# A helical minibinder on an Up-regulated in Daf-2 domain

The surface covered by this binder is a stretch of β-sheet, bordered by loops and a short C-terminal helix, where small and polar side chains lie beside a histidine and a tryptophan. It belongs to a bacterial Up-regulated in Daf-2 domain-containing protein.

Target sequence: MASSGYNSGATIYVTNNTGGNANIHLSHQYSDDTPQQGSWSRVPNGGNAGPLSVGYNTGFLRTGQDYWWIGIEVLDGPNGGSCYSSKGSADNPGKQCTLTSDDNGKTLHFSVDTETFVMTEMSGSCSTGMSAVSCALANSKDAEEIS

Starting binder, 87 residues: SEEEKQLEKAIKALEALEEMIAENGPAISFFVMAMFLEVFGVDLKSEAGKIALKALIDVSKDPENALEILRKGIARLKRRLAEARAQ

Computed backbone of the complex, before any changes:
């Protein structure tokens, strides 16, 4: 009920199809509100990350769009040691994929591999590409050099 | 100002991370912690981003004290925000 100011909500799971155990971080943002996010460690290949409860508004109260972002750190298997982040929009780190009244009250299963984040089971059905990224900020030594 | 906006974003990101660690424990990779900064739109080259990154590095080096380290980082960011607002 942290999102009790919303008139709609959904429950999200994401299937890990990366080929290995993975750490997964998922974010949903309604409009420019505070992101709603969750993290799950060592999700097995073929297993689900989740649940993430998300809130949004439909109808008269809707003030913006829905943005989705996922980050994955693959721990083992053929892609082990690699990290990936979903491609977003020009003005938002997340991909715009709008929830509707048809999504309200549903449990939605998305999926991710090293190339694509697929938001299936949403009424609008969306996807975005994944970009390979550094698993650390080049590791802690590089972060210390920044400071 | 842009500095004030970045400080506010960094504070919110570290507070979200603190809550997640308080509920789930500190066994979390640096990559996942850094994702909290990215999701909130923190510019890692900004003063706010550098302070937040230092906190994450310190958590990685001393996870048993993660909550205390995050709270100190948040306090430092809040002091900088107060200073920026006085300017």
């Amino acid at each position: 009920m942290a999102s009790s100011g919303y008139n709609s909500g959904a429950t999200i799971y994401v299937t890990n199809n990366t080929g290995g155990n993975a750490n997964i971080h998922l974010s949903h943002q309604y409009s420019d509100d505070t992101p709603q996010q969750g993290s799950w460690s060592r999700v097995p290949n073929g297993g689900n990350a989740g649940p993430l409860s998300v809130g949004y508004n439909t109808g008269f109260l809707r003030t913006g769009q829905d943005y989705w972002w996922i980050g994955i750190e693959v721990l083992d298997g053929p892609n082990g040691g690699s990290c990936y982040s979903s491609k977003g929009s020009a003005d938002n780190p997340g991909k715009q994929c709008t929830l509707t009244s048809d999504d309200n009250g549903k449990t939605l299963h998305f999926s991710v591999d090293t190339e694509t984040f697929v938001m299936t089971e949403m009424s609008g059905s969306c996807s975005t590409g994944m970009s390979a990224v550094s698993c650390a900020l080049a590791n802690s030594k590089d972060a210390e050099e920044i400071s | 100002s842009e500095e004030e906006k970045q400080l506010e974003k960094a504070i919110k990101a570290l507070e979200a991370l603190e809550e997640m660690i308080a509920e789930n424990g500190p066994a979390i990779s640096f990559f996942v912690m850094a994702m909290f900064l990215e999701v909130f739109g923190v510019d890692l080259k900004s003063e706010a981003g550098k302070i937040a990154l230092k906190a994450l590095i310190d958590v990685s080096k001393d996870p048993e004290n993660a909550l205390e380290i995050l709270r100190k980082g948040i306090a430092r960011l809040k002091r900088r925000l107060a200073e920026a607002r006085a300017q």

All structures and binding outcomes here come from computed models of the complex, not from measurement. Each design makes one or two replacements in the running best, the top-ranked binder so far, and is compared with it.

## The loops flanking the binder's second helix

The first design changes serine 29 to aspartate, in the loop before helix 2, and is predicted to be harmful. The serine hydrogen-bonds to the target's Glu73, whereas the variant cannot be placed reliably on the target. A carboxylate facing another carboxylate probably trades that bond for repulsion, and Ser29 stays.

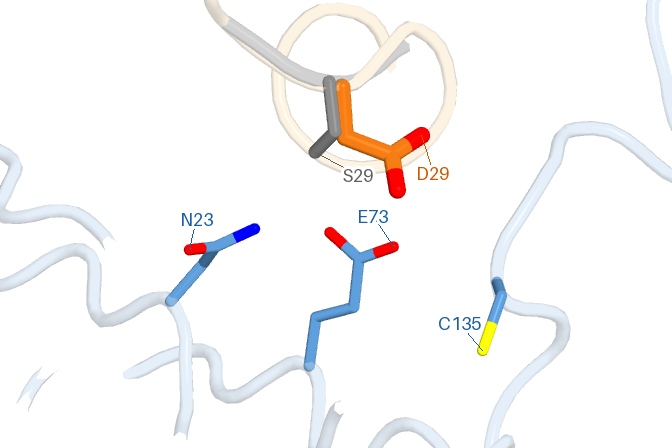
Serine 29 to aspartate, laid onto the earlier design's pose near target Asn23, Glu73 and Cys135, with the old side chain gray, the new one orange and target residues blue. Dashes in these pictures mark polar contacts in a single prediction; the text follows the consensus of the predictions, so the two can differ.

In the same loop, alanine 27 to aspartate is predicted to be helpful and enters the running best. Either side chain only grazes the target's Ser41. Elsewhere, the binder's Met35 gains contact with target Gly71, but the local contacts do not explain the improvement.

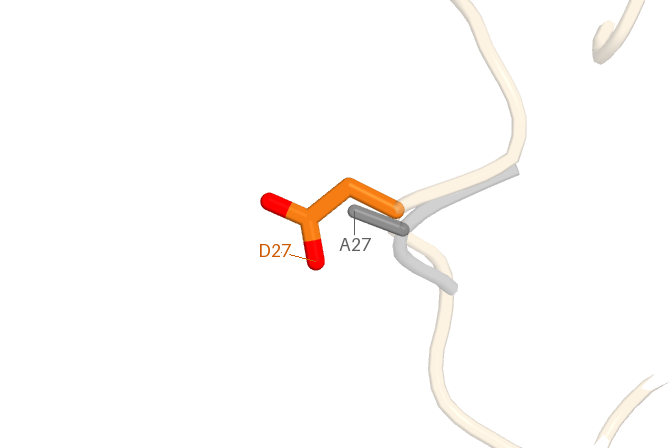
Alanine 27 to aspartate, with no target residue close enough to draw.

Leucine 44 to methionine, in the loop after helix 2, is predicted to be helpful and is carried forward. Leucine has no consistent partner in the running best, while methionine just reaches the target's Leu137. Its flexibility may help, though so light a touch is a thin explanation.

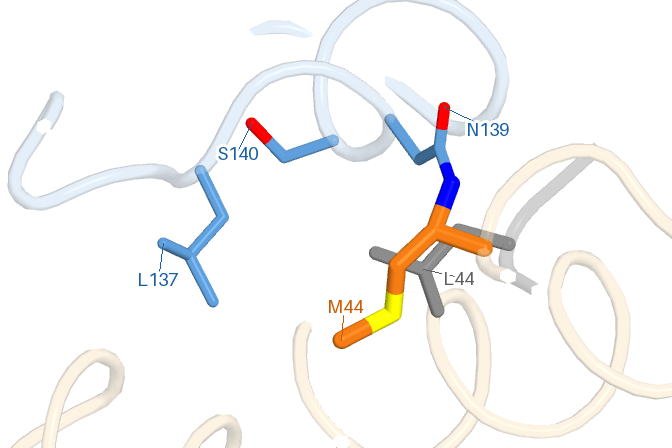
Leucine 44 to methionine, with target Leu137, Asn139 and Ser140.

## The second helix and the target's sheet

Changing phenylalanine 31 to isoleucine, early in helix 2, is predicted to be very harmful. The ring lies against the target's Gly71, Ile72, Glu73 and Cys83 in the sheet, and Val133, Cys135 and Leu137 beyond it. With isoleucine, the model finds no dependable binding arrangement. A shorter, β-branched side chain may be unable to span this patch.

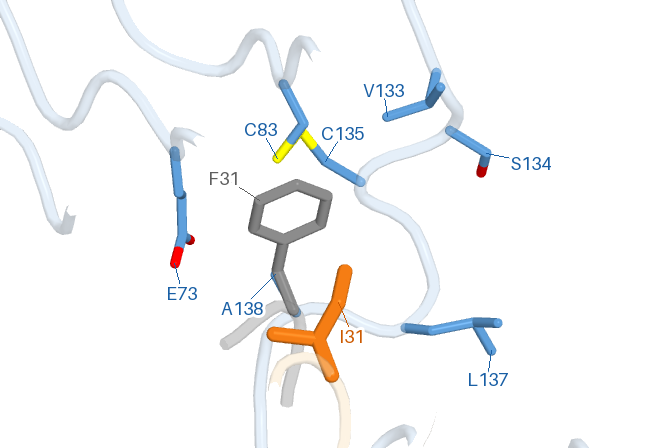
Phenylalanine 31 to isoleucine, with target residues including Glu73, Cys83, Val133 and Cys135.

Phenylalanine 31 to tyrosine is predicted to be harmful, though less severely. Tyrosine retains most of the ring's contacts and hydrogen-bonds to the backbone of target Tyr84, but loses target Leu137. The new bond may not repay the cost of taking a hydroxyl out of water. Phenylalanine remains.

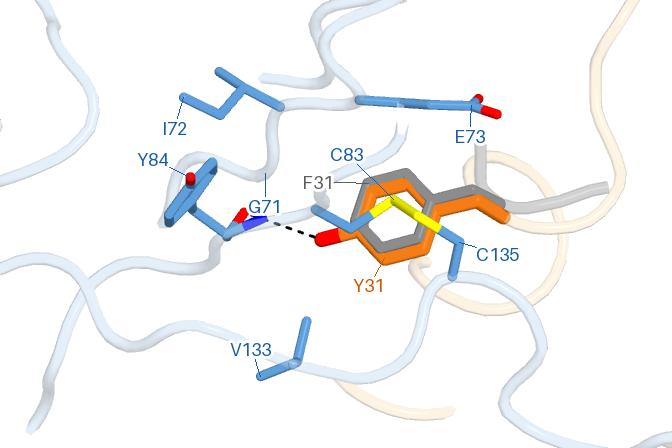
Phenylalanine 31 to tyrosine, with target residues including Gly71, Glu73, Cys83 and Tyr84.

The next design pairs phenylalanine 40 to tyrosine, late in helix 2, with methionine 44 to histidine. The pair is predicted to be harmless but brings no gain and is not kept. Tyr40 holds the target's Pro35 and lets go of its Thr34, while His44 turns a glancing contact with target Leu137 into packing against Leu137 and Ala138. The loss and gain may cancel.

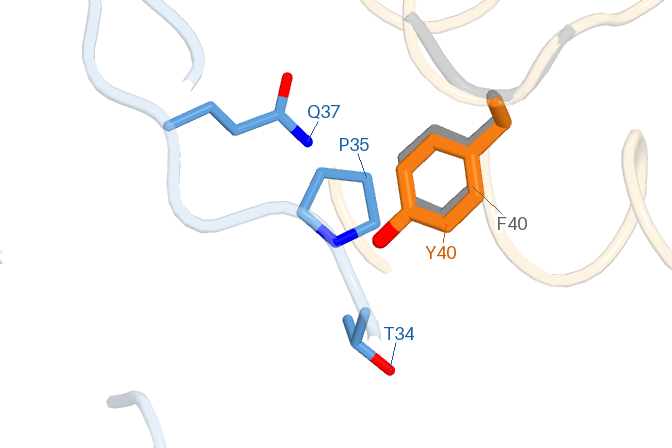
Phenylalanine 40 to tyrosine, with target Thr34, Pro35 and Gln37.

Valine 32 to lysine in helix 2, together with leucine 53 to histidine in helix 3, is predicted to be very harmful. Val32 brushes the target's Asn23, His25, Ser39 and Glu73, and Leu53 has no stable contact across the interface. The variant's placement is uncertain, and it is dropped. Lysine may crowd the sheet, or histidine may disturb the binder's own packing; the effects cannot be separated.

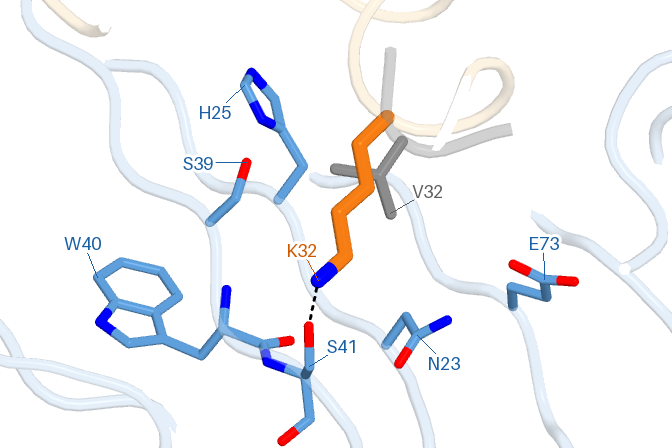
Valine 32 to lysine, with target residues including Asn23, His25, Ser39 and Glu73.

Further along helix 2, valine 39 to phenylalanine is predicted to be strongly harmful. Valine nestles against the target's Ser27, Pro35 and Trp69, while phenylalanine yields no convincing complex. The larger ring may fit poorly in this version of the interface, and valine is retained.

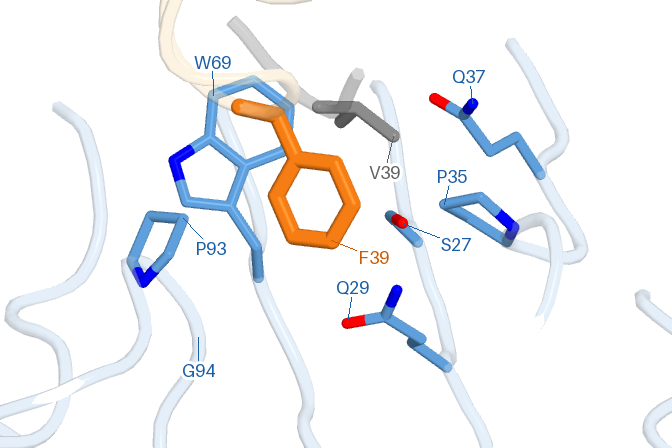
Valine 39 to phenylalanine, with target residues including Ser27, Pro35, Gln37 and Trp69.

## The first helix and the strand beside it

Methionine 20 to histidine, in helix 1, is predicted to be helpful and joins the running best. Methionine makes no lasting contact, whereas histidine lightly meets the target's Ser39. A polar ring may be a better neighbor for that hydroxyl, although no hydrogen bond appears.

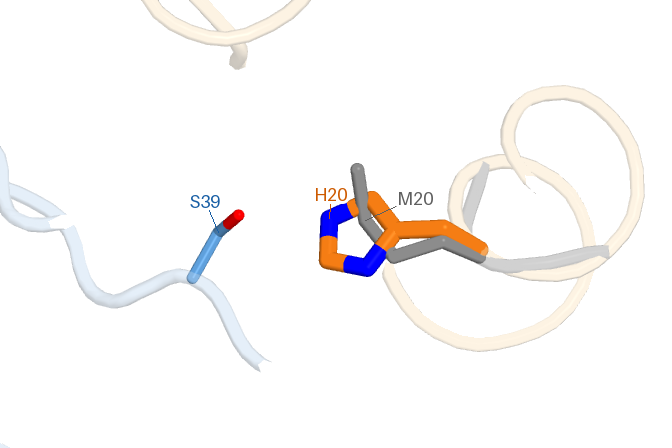
Methionine 20 to histidine, with target Ser39.

Alanine 16 to glutamine in helix 1 and phenylalanine 36 to tryptophan in helix 2 are together predicted to be helpful, and both are kept. Where alanine only skims the target's Gln37, glutamine hydrogen-bonds to it and to the backbone of target Pro35. Tryptophan preserves phenylalanine's packing against target His25 and Gln37, extends it to Gly38, and hydrogen-bonds to His25 and Ser39.

Elsewhere, the backbone of binder Asp27 bonds to target Ser41, and binder Val39 reaches target Gln37, while binder Phe30 loses target Ala136. Both new side chains offer hydrogen-bonding groups to a polar strand, which plausibly explains the gain, but neither can be credited alone.

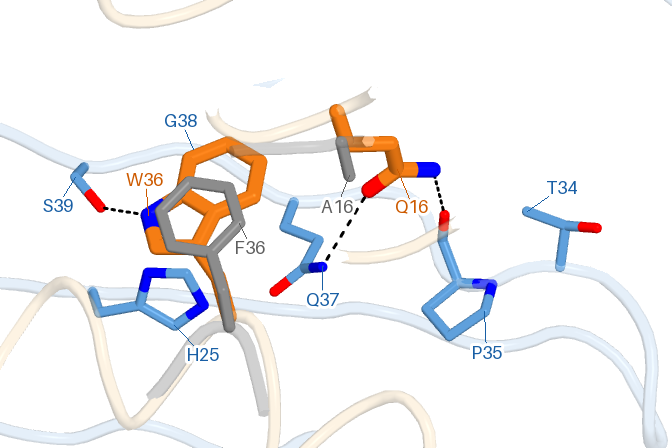
Phenylalanine 36 to tryptophan and alanine 16 to glutamine, with target His25, Thr34, Pro35, Gln37, Gly38 and Ser39.

## The target's C-terminal helix and the neighboring sheet

Glutamate 38 to valine in helix 2, combined with lysine 50 to isoleucine in helix 3, is predicted to be harmless. Valine sits more fully against the target's Trp69 than glutamate does. Isoleucine keeps lysine's contact with target Ile146 and adds Asp142 and Ala143, while binder Ile57 gains target Glu144. The broader contact brings no clear advantage, so the running best stands.

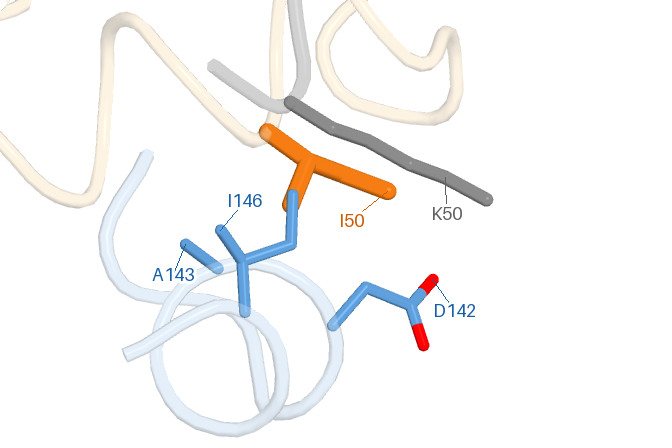
Lysine 50 to isoleucine, with target Asp142, Ala143 and Ile146.

Phenylalanine 31 to arginine is predicted to be neutral and is not adopted. Arginine keeps the target's Glu73, Cys83 and Cys135 but gives up Gly71, Ile72 and Val133. Its long chain and positive charge near Glu73 may offset the lost packing. The binder has changed since isoleucine and tyrosine were tried here, so the three are not strictly comparable.

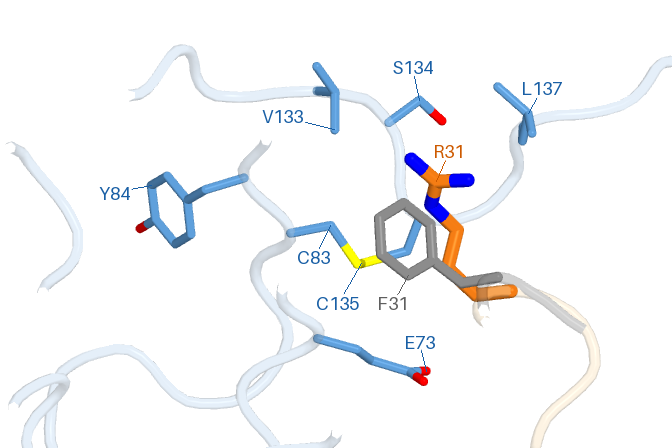
Phenylalanine 31 to arginine, with target residues including Glu73, Cys83, Val133 and Cys135.

In the loop before helix 2, proline 26 to glutamate is predicted to be harmless. Neither residue engages the target consistently, which may explain the tolerance. Proline stays.

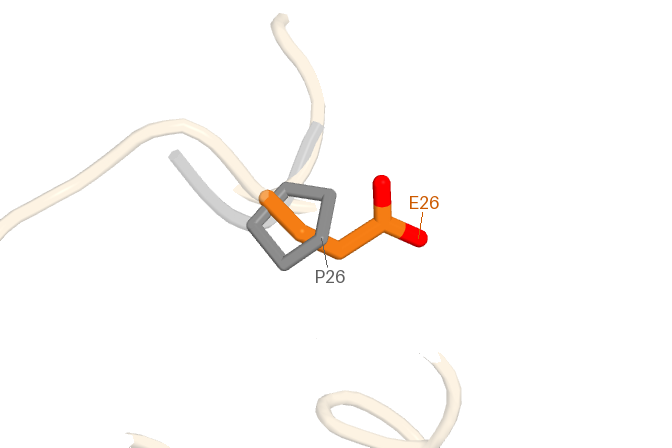
Proline 26 to glutamate, with no target residue near enough to show.

Leucine 53 to methionine, in helix 3, is predicted to make little difference. A faint contact with the target's Ala143 gives way to packing against its Leu137, and binder Phe30 regains target Ala136. One hydrophobic side chain seems as serviceable as the other, and leucine remains.

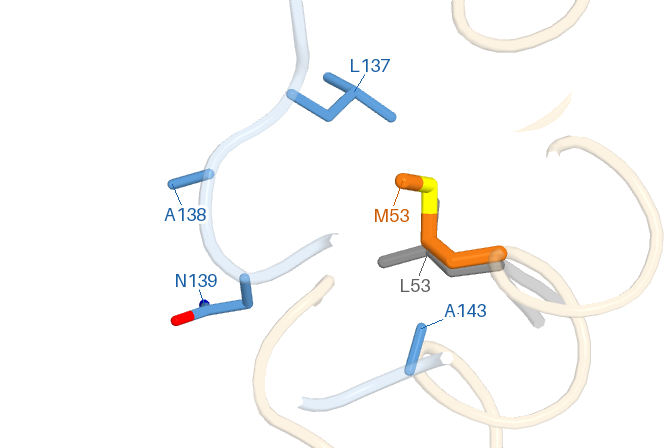
Leucine 53 to methionine, with target Leu137, Ala138, Asn139 and Ala143.

On the same helix, isoleucine 51 to arginine is predicted to be harmless, without displacing the running best. Arginine rests against the target's Ile146, which isoleucine scarcely reaches, and binder Lys54 gains target Glu144. These contacts may be too peripheral to add much.

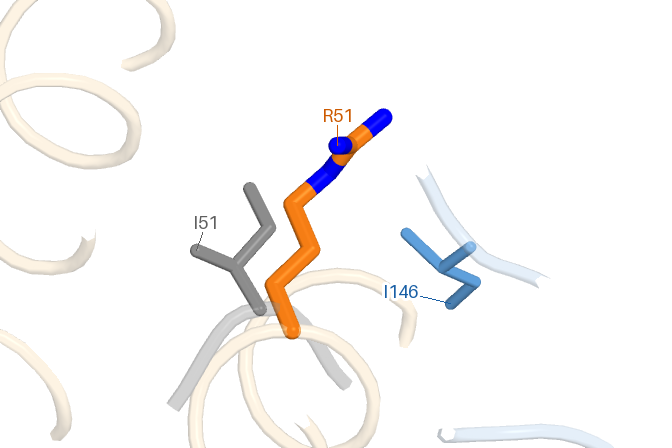
Isoleucine 51 to arginine, with target Ile146.

## The sheet and its margins

Valine 39 to tyrosine is predicted to be harmless but is not carried forward. Tyrosine keeps the target's Ser27 and Trp69, exchanges Pro35 and Gln37 for His25 and Ile70, and hydrogen-bonds to target Ser85 and the Ile70 backbone. Size alone therefore cannot explain the result with phenylalanine. The hydroxyl may anchor the ring, or the intervening replacements may make the interface more forgiving.

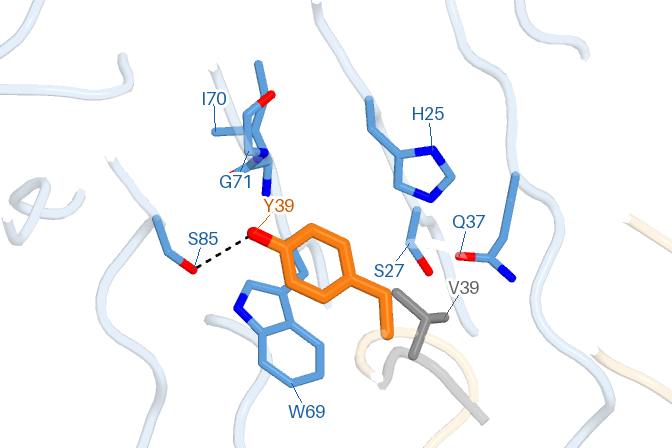
Valine 39 to tyrosine, with target residues including His25, Ser27, Trp69, Ile70 and Ser85.

For leucine 53 to isoleucine, the predicted effect is neutral. Isoleucine firms up the light contact with target Ala143, and binder Phe30 again picks up target Ala136. As with methionine, extra packing here appears to count for little, and leucine is kept.

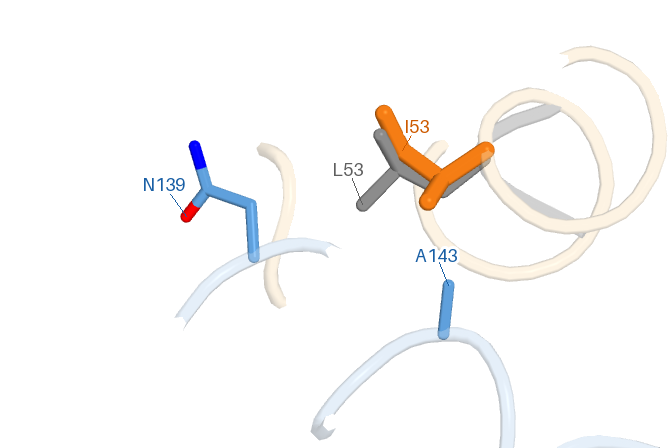
Leucine 53 to isoleucine, with target Asn139 and Ala143.

Returning methionine 44 to leucine is predicted to be harmless. Neither side chain now holds a steady contact with the target, suggesting that methionine's earlier advantage depends on the rest of the design. The running best retains Met44.

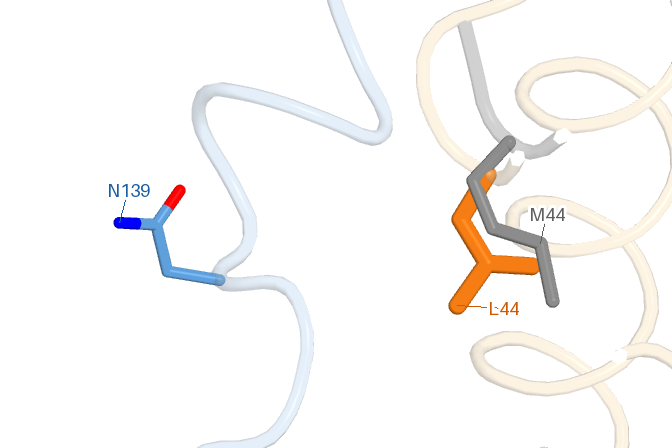
Methionine 44 to leucine, with target Asn139.

Serine 29 to leucine is predicted to be very harmful and is set aside. Leucine cannot make serine's hydrogen bond to the target's Glu73 and merely brushes that residue and Ser41. Binder Trp36 also loses target Gly38. Taken with the aspartate result, this suggests that the site favors a small hydrogen-bond donor.

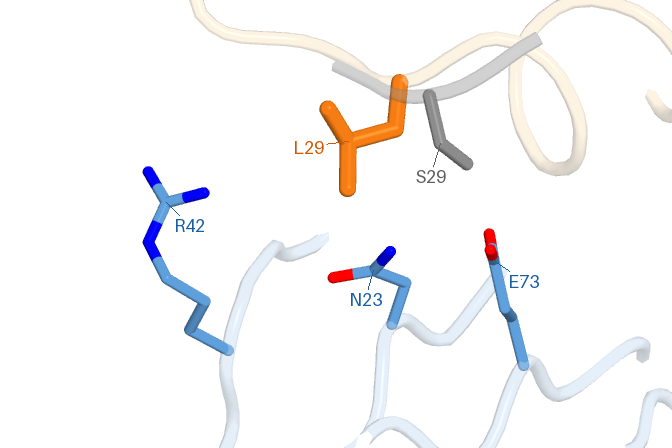
Serine 29 to leucine, with target Asn23, Arg42 and Glu73.

## The whole interface

The best design overall carries alanine 16 to glutamine, methionine 20 to histidine, alanine 27 to aspartate, phenylalanine 36 to tryptophan and leucine 44 to methionine. It ranks far above the start, and its interface is predicted with confidence.

Its sequence: SEEEKQLEKAIKALEQLEEHIAENGPDISFFVMAMWLEVFGVDMKSEAGKIALKALIDVSKDPENALEILRKGIARLKRRLAEARAQ

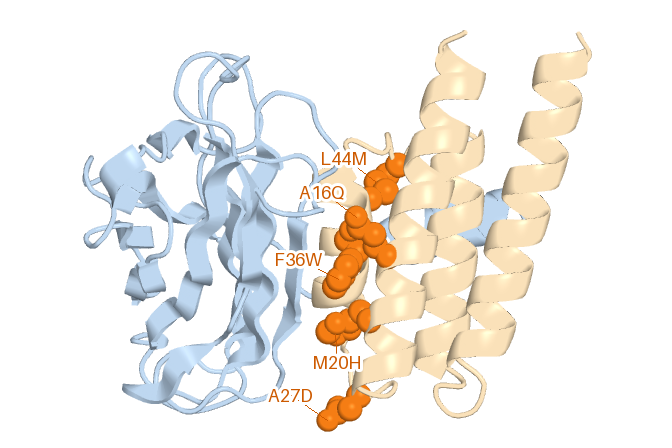
The final complex, with the target pale blue, the binder pale orange and the side chains that differ from the start as orange spheres.

The predictions favor a binder that lays helix 2 across the target's sheet, with its own Phe31, Met35, Trp36, Val39 and Phe40 supplying most of the packing. Binder position 31 suits phenylalanine, with arginine tolerated in the best design. Position 39 accepts valine or, in that same setting, a hydrogen-bonded tyrosine.

Around this packing, the models favor polar partners for polar target groups: binder Ser29 for target Glu73, and the binder's His20 and its Gln16 and Trp36 pair for the target segment from Pro35 to Ser39. Aspartate is preferred to alanine at binder position 27, for unclear reasons, while added contact along the target's C-terminal helix earns no clear benefit. In the binder, the predictions argue against aspartate or leucine at 29, isoleucine or tyrosine at 31, phenylalanine at 39, and lysine at 32 combined with histidine at 53.